Interviewer: A glutamate in the middle of a target helix meets a charge, a backbone and an aromatic ring from the binder. The target is a dynein light chain from Guillardia theta, and the binder is an antibody Fv.

Target sequence: MNYPLVRVRGEQRACYGSDLSAYKHTDMKEEMRAEAVEVIVSSVEKFQNKYDLAAKVVKETMDKKFAPNWHCIIGQGFGFEVMCERNSLLYMFLNGNLAILLFKF

Starting design: VH: QVQLVESGGGVVQPGRSLRLSCAASGFNVGLRYMHWVRQAPGKGLEWVAVILAFEGKTYYADSVKGRFTISRDNSKNTLYLQMNSLRAEDTAVYYCARSLGYYPGYGGAFLIWGQGTMVTVSS VL: DIQMTQSPSTLSASVGDRVTITCRASQSISSYLAWYQQKPGKAPKLLIYKASTLQSGVPLRFSGSGSGTEFTLTISSLQPDDFATYYCQQYYNGSTFGQGTKVEIK

The predicted pose of the binder on its target:
């Protein structure tokens, strides 16, 4: 039974049809999305190529703002398939090649 | 470390054009909402324009729409304001500013400001 | 357009006074309101955002309150460094500033 959970895959065609060039897919509401993007951009800029530290800070910040349990993956060249809470997933790119996957589960 | 530095202000006649620049350091202008805000001598603050993060959608105050163009060059990490058909009422100190967050709409609270550059439009 | 009206326009006060500045929006702006301090010849400095969140590095004597259409900036005990002009700004839709409140020494 998956009532509060949704399955999201990184190569789904519905994600590719977005009109936002930096966002590939999200079901976050606008206010949460705005907060999440700020956290992601700030952390990646601060830690640059130290993606594990950036991801840690993103996860910890989201846990404080929106309650546990958040997960953050940052890297180049990955696919994914996850189960996550509805309205919690953000999949975006920075600088062309840096993918960020953020979700709550 | 985060810094904004405006340049390009000066004295110009009505009807002329002027281009302002805002050099940014410590962050990427293409990833942030970037604004111009002006203040006429002895007057309050007036928002002028914004260029949004990522795709760079732009919005303008009605007082400048059609005359001013906000733009950026991400490779130079620089924001611009092209001001055409200048009027005496455009006389002001022009600030570039970075707003917090990515909230709905195109506004934001302005955390980072430059020092300002003075534009005087007079005969 | 959302209009922002500050009151008072000018306020005379002494060091140690409690100072209250009010800002009213022409329509609800939820809590998307910021407060700024500006000294002559300087850029504005952000004090408060989201109506009540104190920006890092701003003294604790500053506080903000309100939601919807009416907002208040309070300085609990005025200090010499606080004589300046204060602006509110809505950012619910676009950006609009209040006309400013000058806080002068009595």
């Amino acid at each position: 039974m998956n009532y509060p959970l949704v399955r999201v895959r990184g190569e789904q065609r519905a994600c590719y049809g977005s009109d936002l060039s930096a966002y590939k897919h999200t079901d976050m509401k606008e206010e949460m999305r705005a907060e999440a993007v700020e956290v992601i951009v700030s952390s990646v800029e601060k830690f640059q190529n130290k993606y594990d530290l950036a991801a840690k800070v993103v996860k910890e910040t989201m846990d404080k703002k929106f309650a546990p349990n958040w997960h953050c993956i940052i890297g180049q060249g990955f696919g994914f398939e996850v189960m996550c809470e509805r309205n919690s997933l953000l999949y975006m790119f920075l600088n062309g090649n840096l993918a960020i996957l953020l979700f709550k589960f | 470390q985060v810094q904004l530095v405006e340049s390009g202000g000066g004295v110009v006649q009505p009807g002329r054009s002027l281009r302002l620049s805002c050099a940014a350091s410590g962050f990427n202008v293409g990833l942030r909402y970037m604004h111009w805000v002006r203040q006429a001598p002895g007057k309050g603050l007036e928002w002028v324009a914004v260029i949004l993060a990522f795709e760079g959608k732009t919005y303008y105050a009605d007082s400048v729409k059609g005359r001013f163009t906000i733009s950026r060059d991400n490779s130079k990490n620089t924001l611009y304001l092209q001001m055409n058909s200048l009027r005496a009422e455009d006389t002001a100190v022009y600030y570039c500013a970075r707003s917090l967050g990515y909230y709905p709409g195109y506004g934001g609270a302005f955390l980072i400001w430059g020092q300002g550059t003075m534009v005087t439009v007079s005969s | 357009d959302i209009q922002m009206t500050q009151s008072p326009s000018t306020l005379s006060a002494s060091v140690g006074d409690r100072v209250t500045i009010t800002c009213r929006a022409s329509q609800s702006i939820s809590s998307y309101l910021a407060w700024y301090q500006q000294k002559p010849g300087k850029a504005p400095k952000l004090l408060i955002y989201k109506a009540s969140t104190l920006q890092s590095g701003v003294p604790l004597r500053f506080s903000g309150s309100g939601s919807g259409t009416e907002f208040t900036l309070t300085i609990s005990s005025l200090q010499p460094d606080d004589f300046a002009t204060y602006y509110c700004q809505q950012y619910y839709n676009g950006s609009t500033f209040g006309q400013g409140t000058k806080v002068e020494i009595k």

Which residue is it?

Designer: Target E38, numbering each chain sequentially rather than by an antibody scheme. It forms a salt bridge with heavy-chain R32, hydrogen-bonds to the backbone of heavy-chain G101 and lies against heavy-chain Y102. None of these binders has been made or assayed, so all structures and binding effects are predictions. Each round is compared with the reference, the best design up to that point.

Interviewer: The first round swaps Y to W at heavy-chain position 102, where the tyrosine rests on target A34, V37 and E38. What happens?

Designer: The swap is predicted to be very harmful. No reliable binding pose emerges, perhaps because the larger ring system does not fit against the helix.

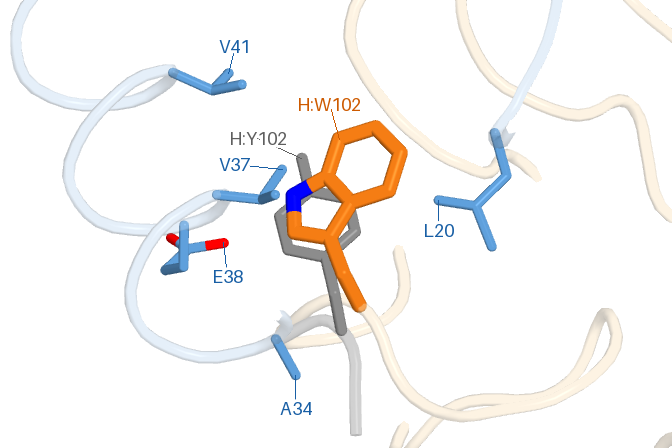
Y to W at heavy-chain position 102, with the old side chain gray, the new one orange and target residues, including A34, V37 and E38, blue. Dashes in these pictures mark polar contacts in a single prediction; the text follows the consensus of the predictions, so the two can differ.

Interviewer: And Y to P at the same position, with the same neighbors?

Designer: That too is predicted to be severely harmful, and the complex cannot be placed with confidence. Proline removes the aromatic surface and constrains the backbone, and either could matter.

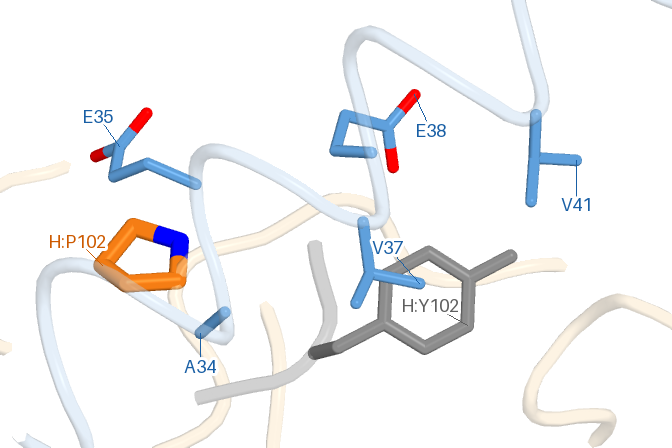
Y to P at heavy-chain position 102, overlaid on the earlier pose near target A34, V37 and E38.

Interviewer: Next come four heavy-chain swaps: F to H at position 27, N to L at 28, E to F at 55 and L to R at 100. F27 grazes target E45, the N28 backbone hydrogen-bonds to it, E55 rests on target S21, and L100 brushes target E38.

Designer: Together they are predicted to be very harmful. There is no trustworthy pose to inspect, and no single swap can be blamed.

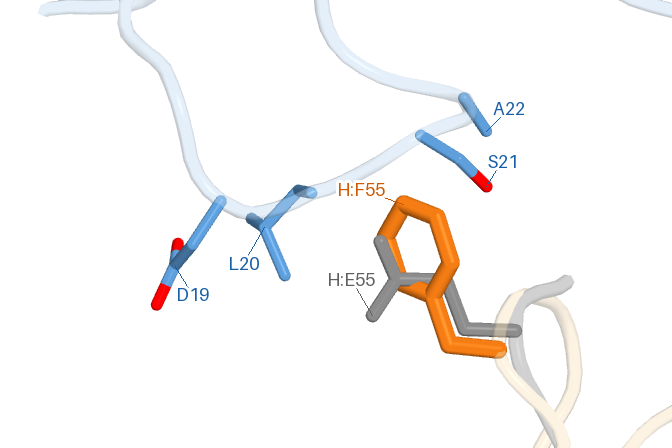
E to F at heavy-chain position 55, overlaid on the earlier pose near target L20, S21 and A22.

Interviewer: What about P to S at heavy-chain position 104, where proline sits against target E30?

Designer: This one is predicted to be helpful, and it enters the reference. Serine hydrogen-bonds to target E30 through both backbone and side chain. Proline has neither a backbone NH nor a hydroxyl, so the likely gain is donors facing an acidic residue.

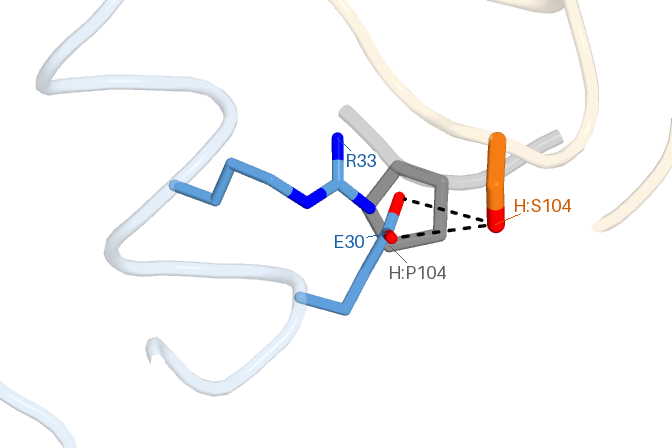
P to S at heavy-chain position 104 near target E30 and R33, with the old binder overlaid on the new pose.

Interviewer: Heavy-chain F54 covers target A22, V37 and L94. How does F to L at position 54 fare?

Designer: It is predicted to be highly harmful, leaving the pose uncertain. Leucine is still hydrophobic, but this patch probably needs the reach and flat face of a ring.

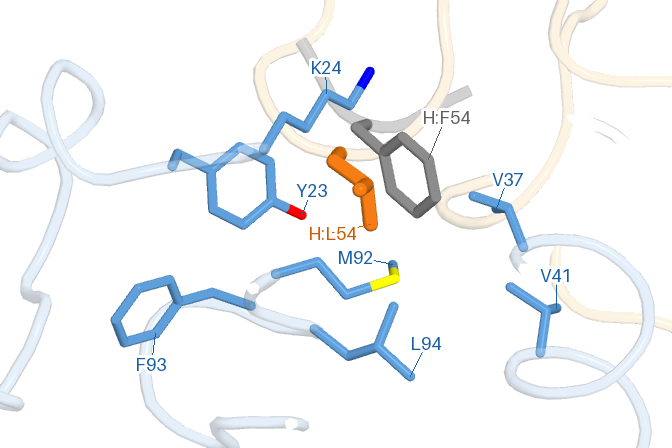
F to L at heavy-chain position 54, with target V37, V41, M92 and L94.

Interviewer: Then G to P at heavy-chain position 101, whose backbone hydrogen-bonds to target E38?

Designer: The effect is predicted to be very harmful, with no dependable pose. Proline cannot donate a backbone hydrogen bond, and it may also distort a loop that relies on glycine's small size and flexibility.

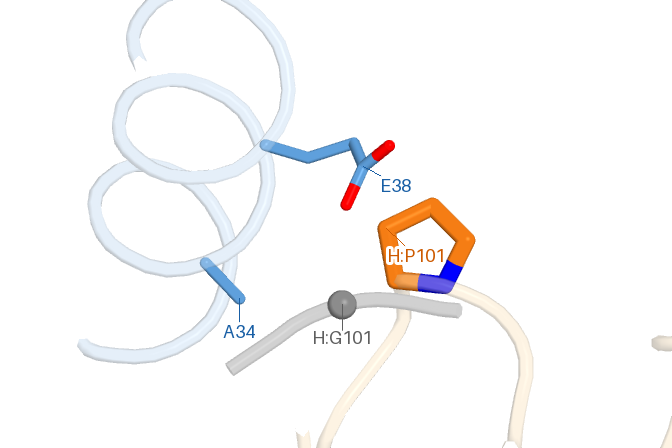
G to P at heavy-chain position 101, with target A34 and E38.

Interviewer: Another round combines heavy-chain R to N at position 32 and S to Y at 104 with light-chain S to K at 30 and K to N at 50. R32 forms salt bridges with target E38 and E45 and hydrogen-bonds to target S42. S104 bonds to target E30, K50 pairs with target E35, and S30 has no lasting contact.

Designer: The combination is predicted to be severely harmful, and no convincing pose remains. Removing positive charges that face glutamates is a plausible cause, but so is losing the serine at 104, and this round cannot separate them.

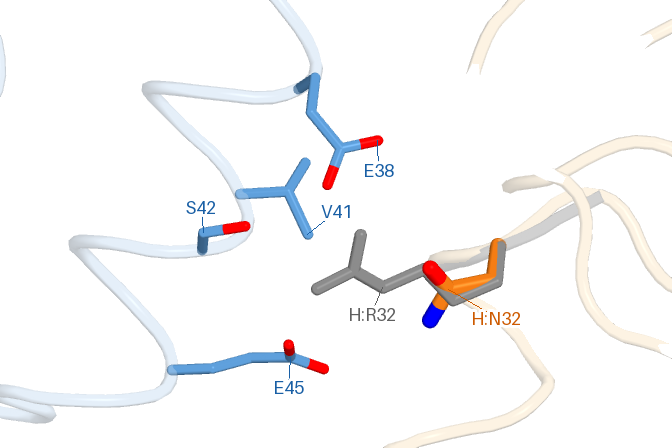
R to N at heavy-chain position 32, overlaid on the earlier pose near target E38, V41, S42 and E45.

Interviewer: Suppose N to L at heavy-chain position 28 comes alone. The asparagine's backbone hydrogen-bonds to target E45.

Designer: Alone, it is predicted to be helpful, so the reference now carries L28 and S104. Leucine keeps the backbone bond and also lies against target E45, probably along the nonpolar part of its side chain. Heavy-chain L31 trades contact with target E45 for L94, heavy-chain R32 gains target V41, and heavy-chain G101 loses its bond to target E38. The added packing seems to outweigh that loss. A swap from a harmful group can evidently have value by itself.

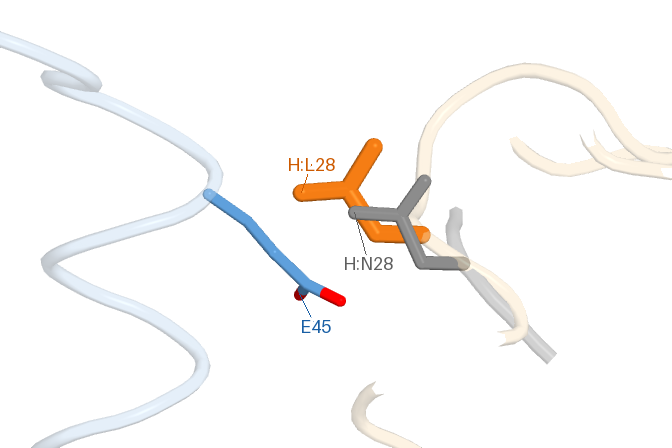
N to L at heavy-chain position 28, with target E45.

Interviewer: Heavy-chain Y102 now rests on target V37, E38 and V41. What does Y to D at position 102 do?

Designer: Aspartate is predicted to be very harmful and gives no credible pose. It presumably leaves the valines uncovered while bringing a negative charge close to target E38.

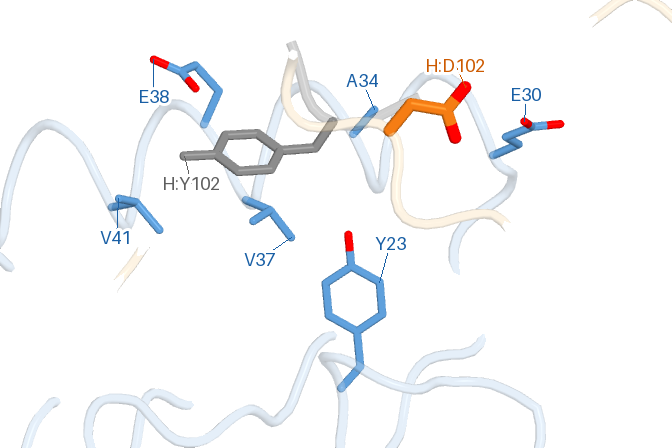
Y to D at heavy-chain position 102, with target V37, E38 and V41.

Interviewer: And Y to S at light-chain position 92, which has no stable contact with the target?

Designer: That is predicted to be harmless, with essentially no change, and the reference stays. Serine makes no stable contact either, which likely explains the indifference.

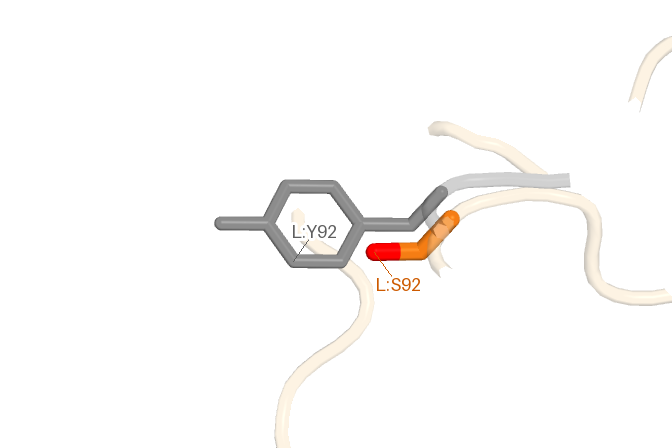
Y to S at light-chain position 92, with no target residue close enough to draw.

Interviewer: Light-chain S95 also lacks a lasting contact. How about S to A at position 95?

Designer: It is predicted to be harmless, though no improvement, and is not adopted here. Alanine stays off the target too, and the hydroxyl appears dispensable.

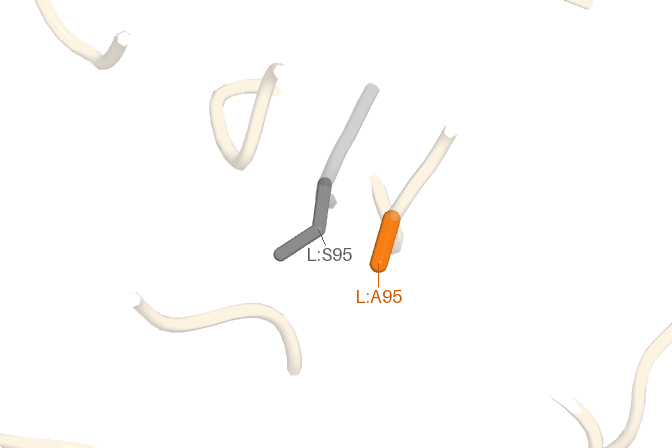
S to A at light-chain position 95, with no target residue close enough to draw.

Interviewer: Heavy-chain G101 now only grazes target E38. What follows from G to L at position 101?

Designer: The swap is predicted to be harmful. Leucine does settle against target A34, E35 and E38, but heavy-chain L31 loses target L94 and heavy-chain F54 loses target V37. The added bulk may shift the antibody, trading good hydrophobic packing for a largely acidic surface.

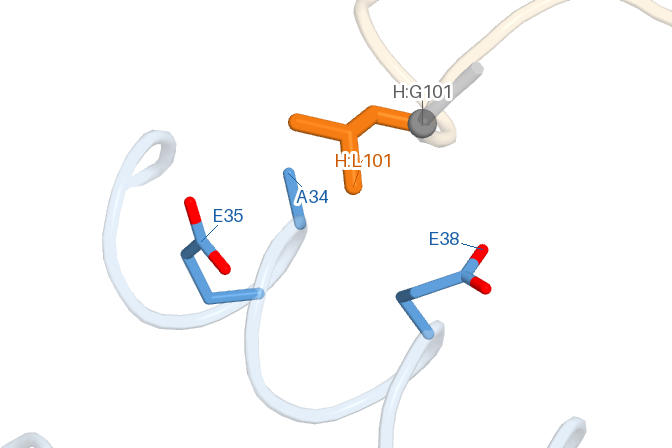
G to L at heavy-chain position 101, with target A34, E35 and E38.

Interviewer: Take Y to I at heavy-chain position 102, replacing the ring on target V37, E38 and V41.

Designer: Isoleucine is predicted to be highly harmful, and the pose becomes unreliable. Hydrophobicity alone does not seem to stand in for tyrosine's shape.

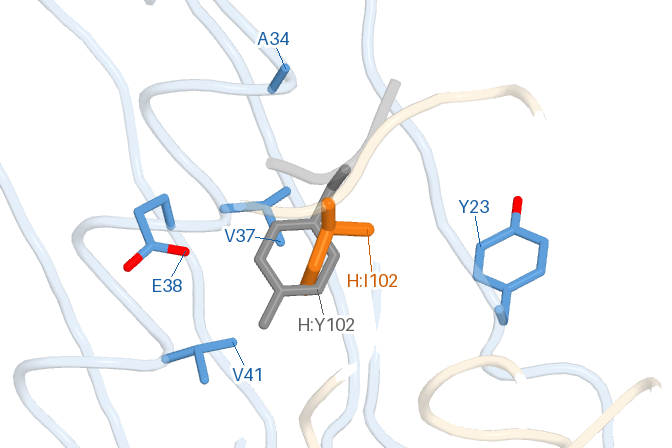
Y to I at heavy-chain position 102, with target V37, E38 and V41.

Interviewer: Now heavy-chain G to S at position 30 and Y to N at 33 come with light-chain Y to S at 32 and S to A at 95. G30 just brushes target N95, and the others have no persistent contact in the reference.

Designer: The set is predicted to be helpful, and all four swaps are carried forward. Heavy-chain S30 hydrogen-bonds to target N95, and heavy-chain Y103 gains packing on target E31. The other three new residues make no lasting contact. The new bond is an appealing explanation, but no round isolates it. Only the alanine appears alone, where it changes little.

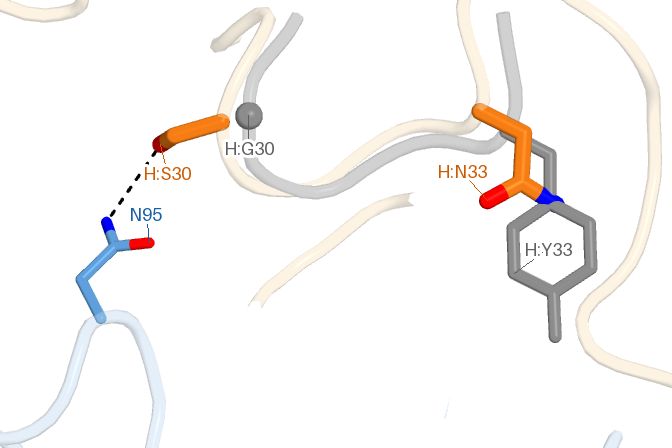
G to S at heavy-chain position 30 and Y to N at 33, with target N95.

Interviewer: In this reference, heavy-chain Y102 still covers target V37, E38 and V41. What about Y to L at position 102?

Designer: Again the swap is predicted to be very harmful, without a pose to trust. Since larger, smaller, charged and aliphatic replacements all fail, the site probably depends on tyrosine's particular size and shape, and possibly its hydroxyl.

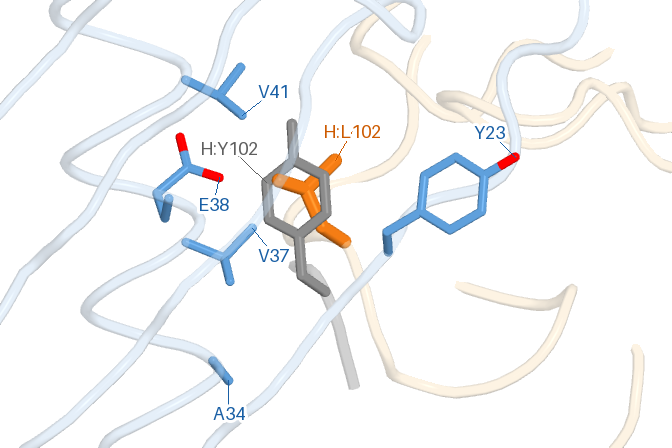
Y to L at heavy-chain position 102, with target V37, E38 and V41.

Interviewer: Y to S at light-chain position 92 returns in the new background, the tyrosine still without a stable contact. How does it do?

Designer: As before, it is predicted to be harmless, with no real gain, so tyrosine remains. Serine does not engage the target either.

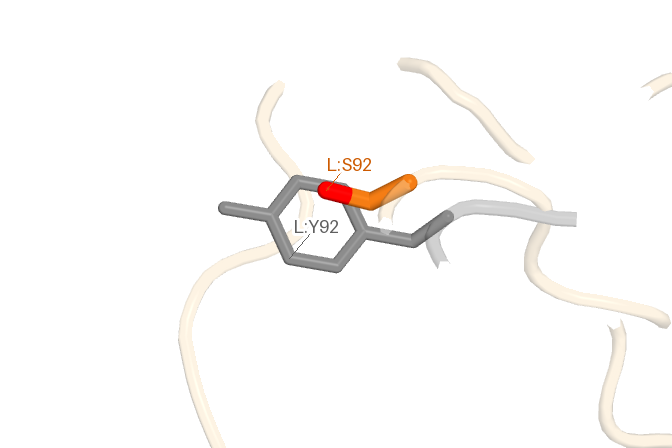
Y to S at light-chain position 92, with no target residue near enough to show.

Interviewer: And G to L at heavy-chain position 101 in this background, where glycine lightly touches target E38?

Designer: Here it is predicted to be severely harmful, a larger setback than before. Leucine lies against only target E38, and heavy-chain F54 again loses target V37. With the proline result, this suggests the loop needs glycine to seat properly.

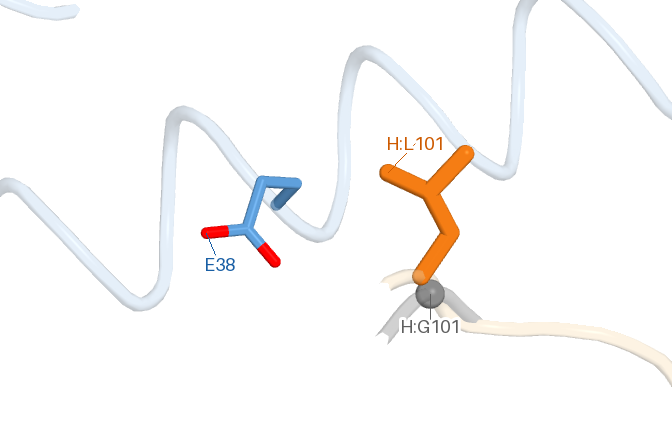
G to L at heavy-chain position 101, with target E38.

Interviewer: Which design comes out best overall?

Designer: The reference from round fourteen. It carries heavy-chain L28, S30, N33 and S104 with light-chain S32 and A95. It is predicted to be far better than the start, although confidence in its modelled interface is only moderate.

Final design: VH: QVQLVESGGGVVQPGRSLRLSCAASGFLVSLRNMHWVRQAPGKGLEWVAVILAFEGKTYYADSVKGRFTISRDNSKNTLYLQMNSLRAEDTAVYYCARSLGYYSGYGGAFLIWGQGTMVTVSS VL: DIQMTQSPSTLSASVGDRVTITCRASQSISSSLAWYQQKPGKAPKLLIYKASTLQSGVPLRFSGSGSGTEFTLTISSLQPDDFATYYCQQYYNGATFGQGTKVEIK

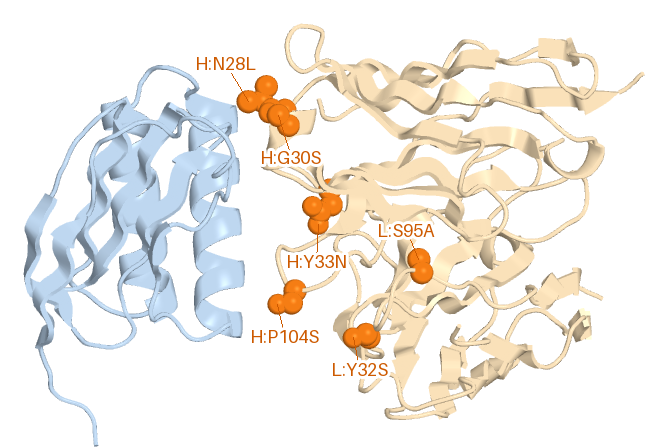
The whole final complex, with the target pale blue, the binder pale orange and side chains that differ from the start as orange spheres.

Interviewer: So what does this target want from a binder?

Designer: The predictions favor aromatic rings on its hydrophobic patch and polar partners for the surrounding glutamates, with the heavy chain carrying the interface. Heavy-chain F54 covers target A22, V37, V41, M92 and L94, aided by heavy-chain L31, while heavy-chain Y102 lies across target V37, E38 and V41 and Y103 rests on target E30, E31 and A34.

Around that core, they favor a small hydrogen-bond donor at heavy-chain 104 for target E30 and leucine at heavy-chain 28 against target E45. The best design also has a positive heavy-chain R32 between target E38 and E45 and a heavy-chain S30 hydroxyl for target N95, though neither is varied alone.

They argue against every tried replacement of heavy-chain Y102, against trading the heavy-chain F54 ring for leucine, and against bulk or rigidity at heavy-chain G101. Light-chain positions 92 and 95 tolerate the swaps tried, with little to gain.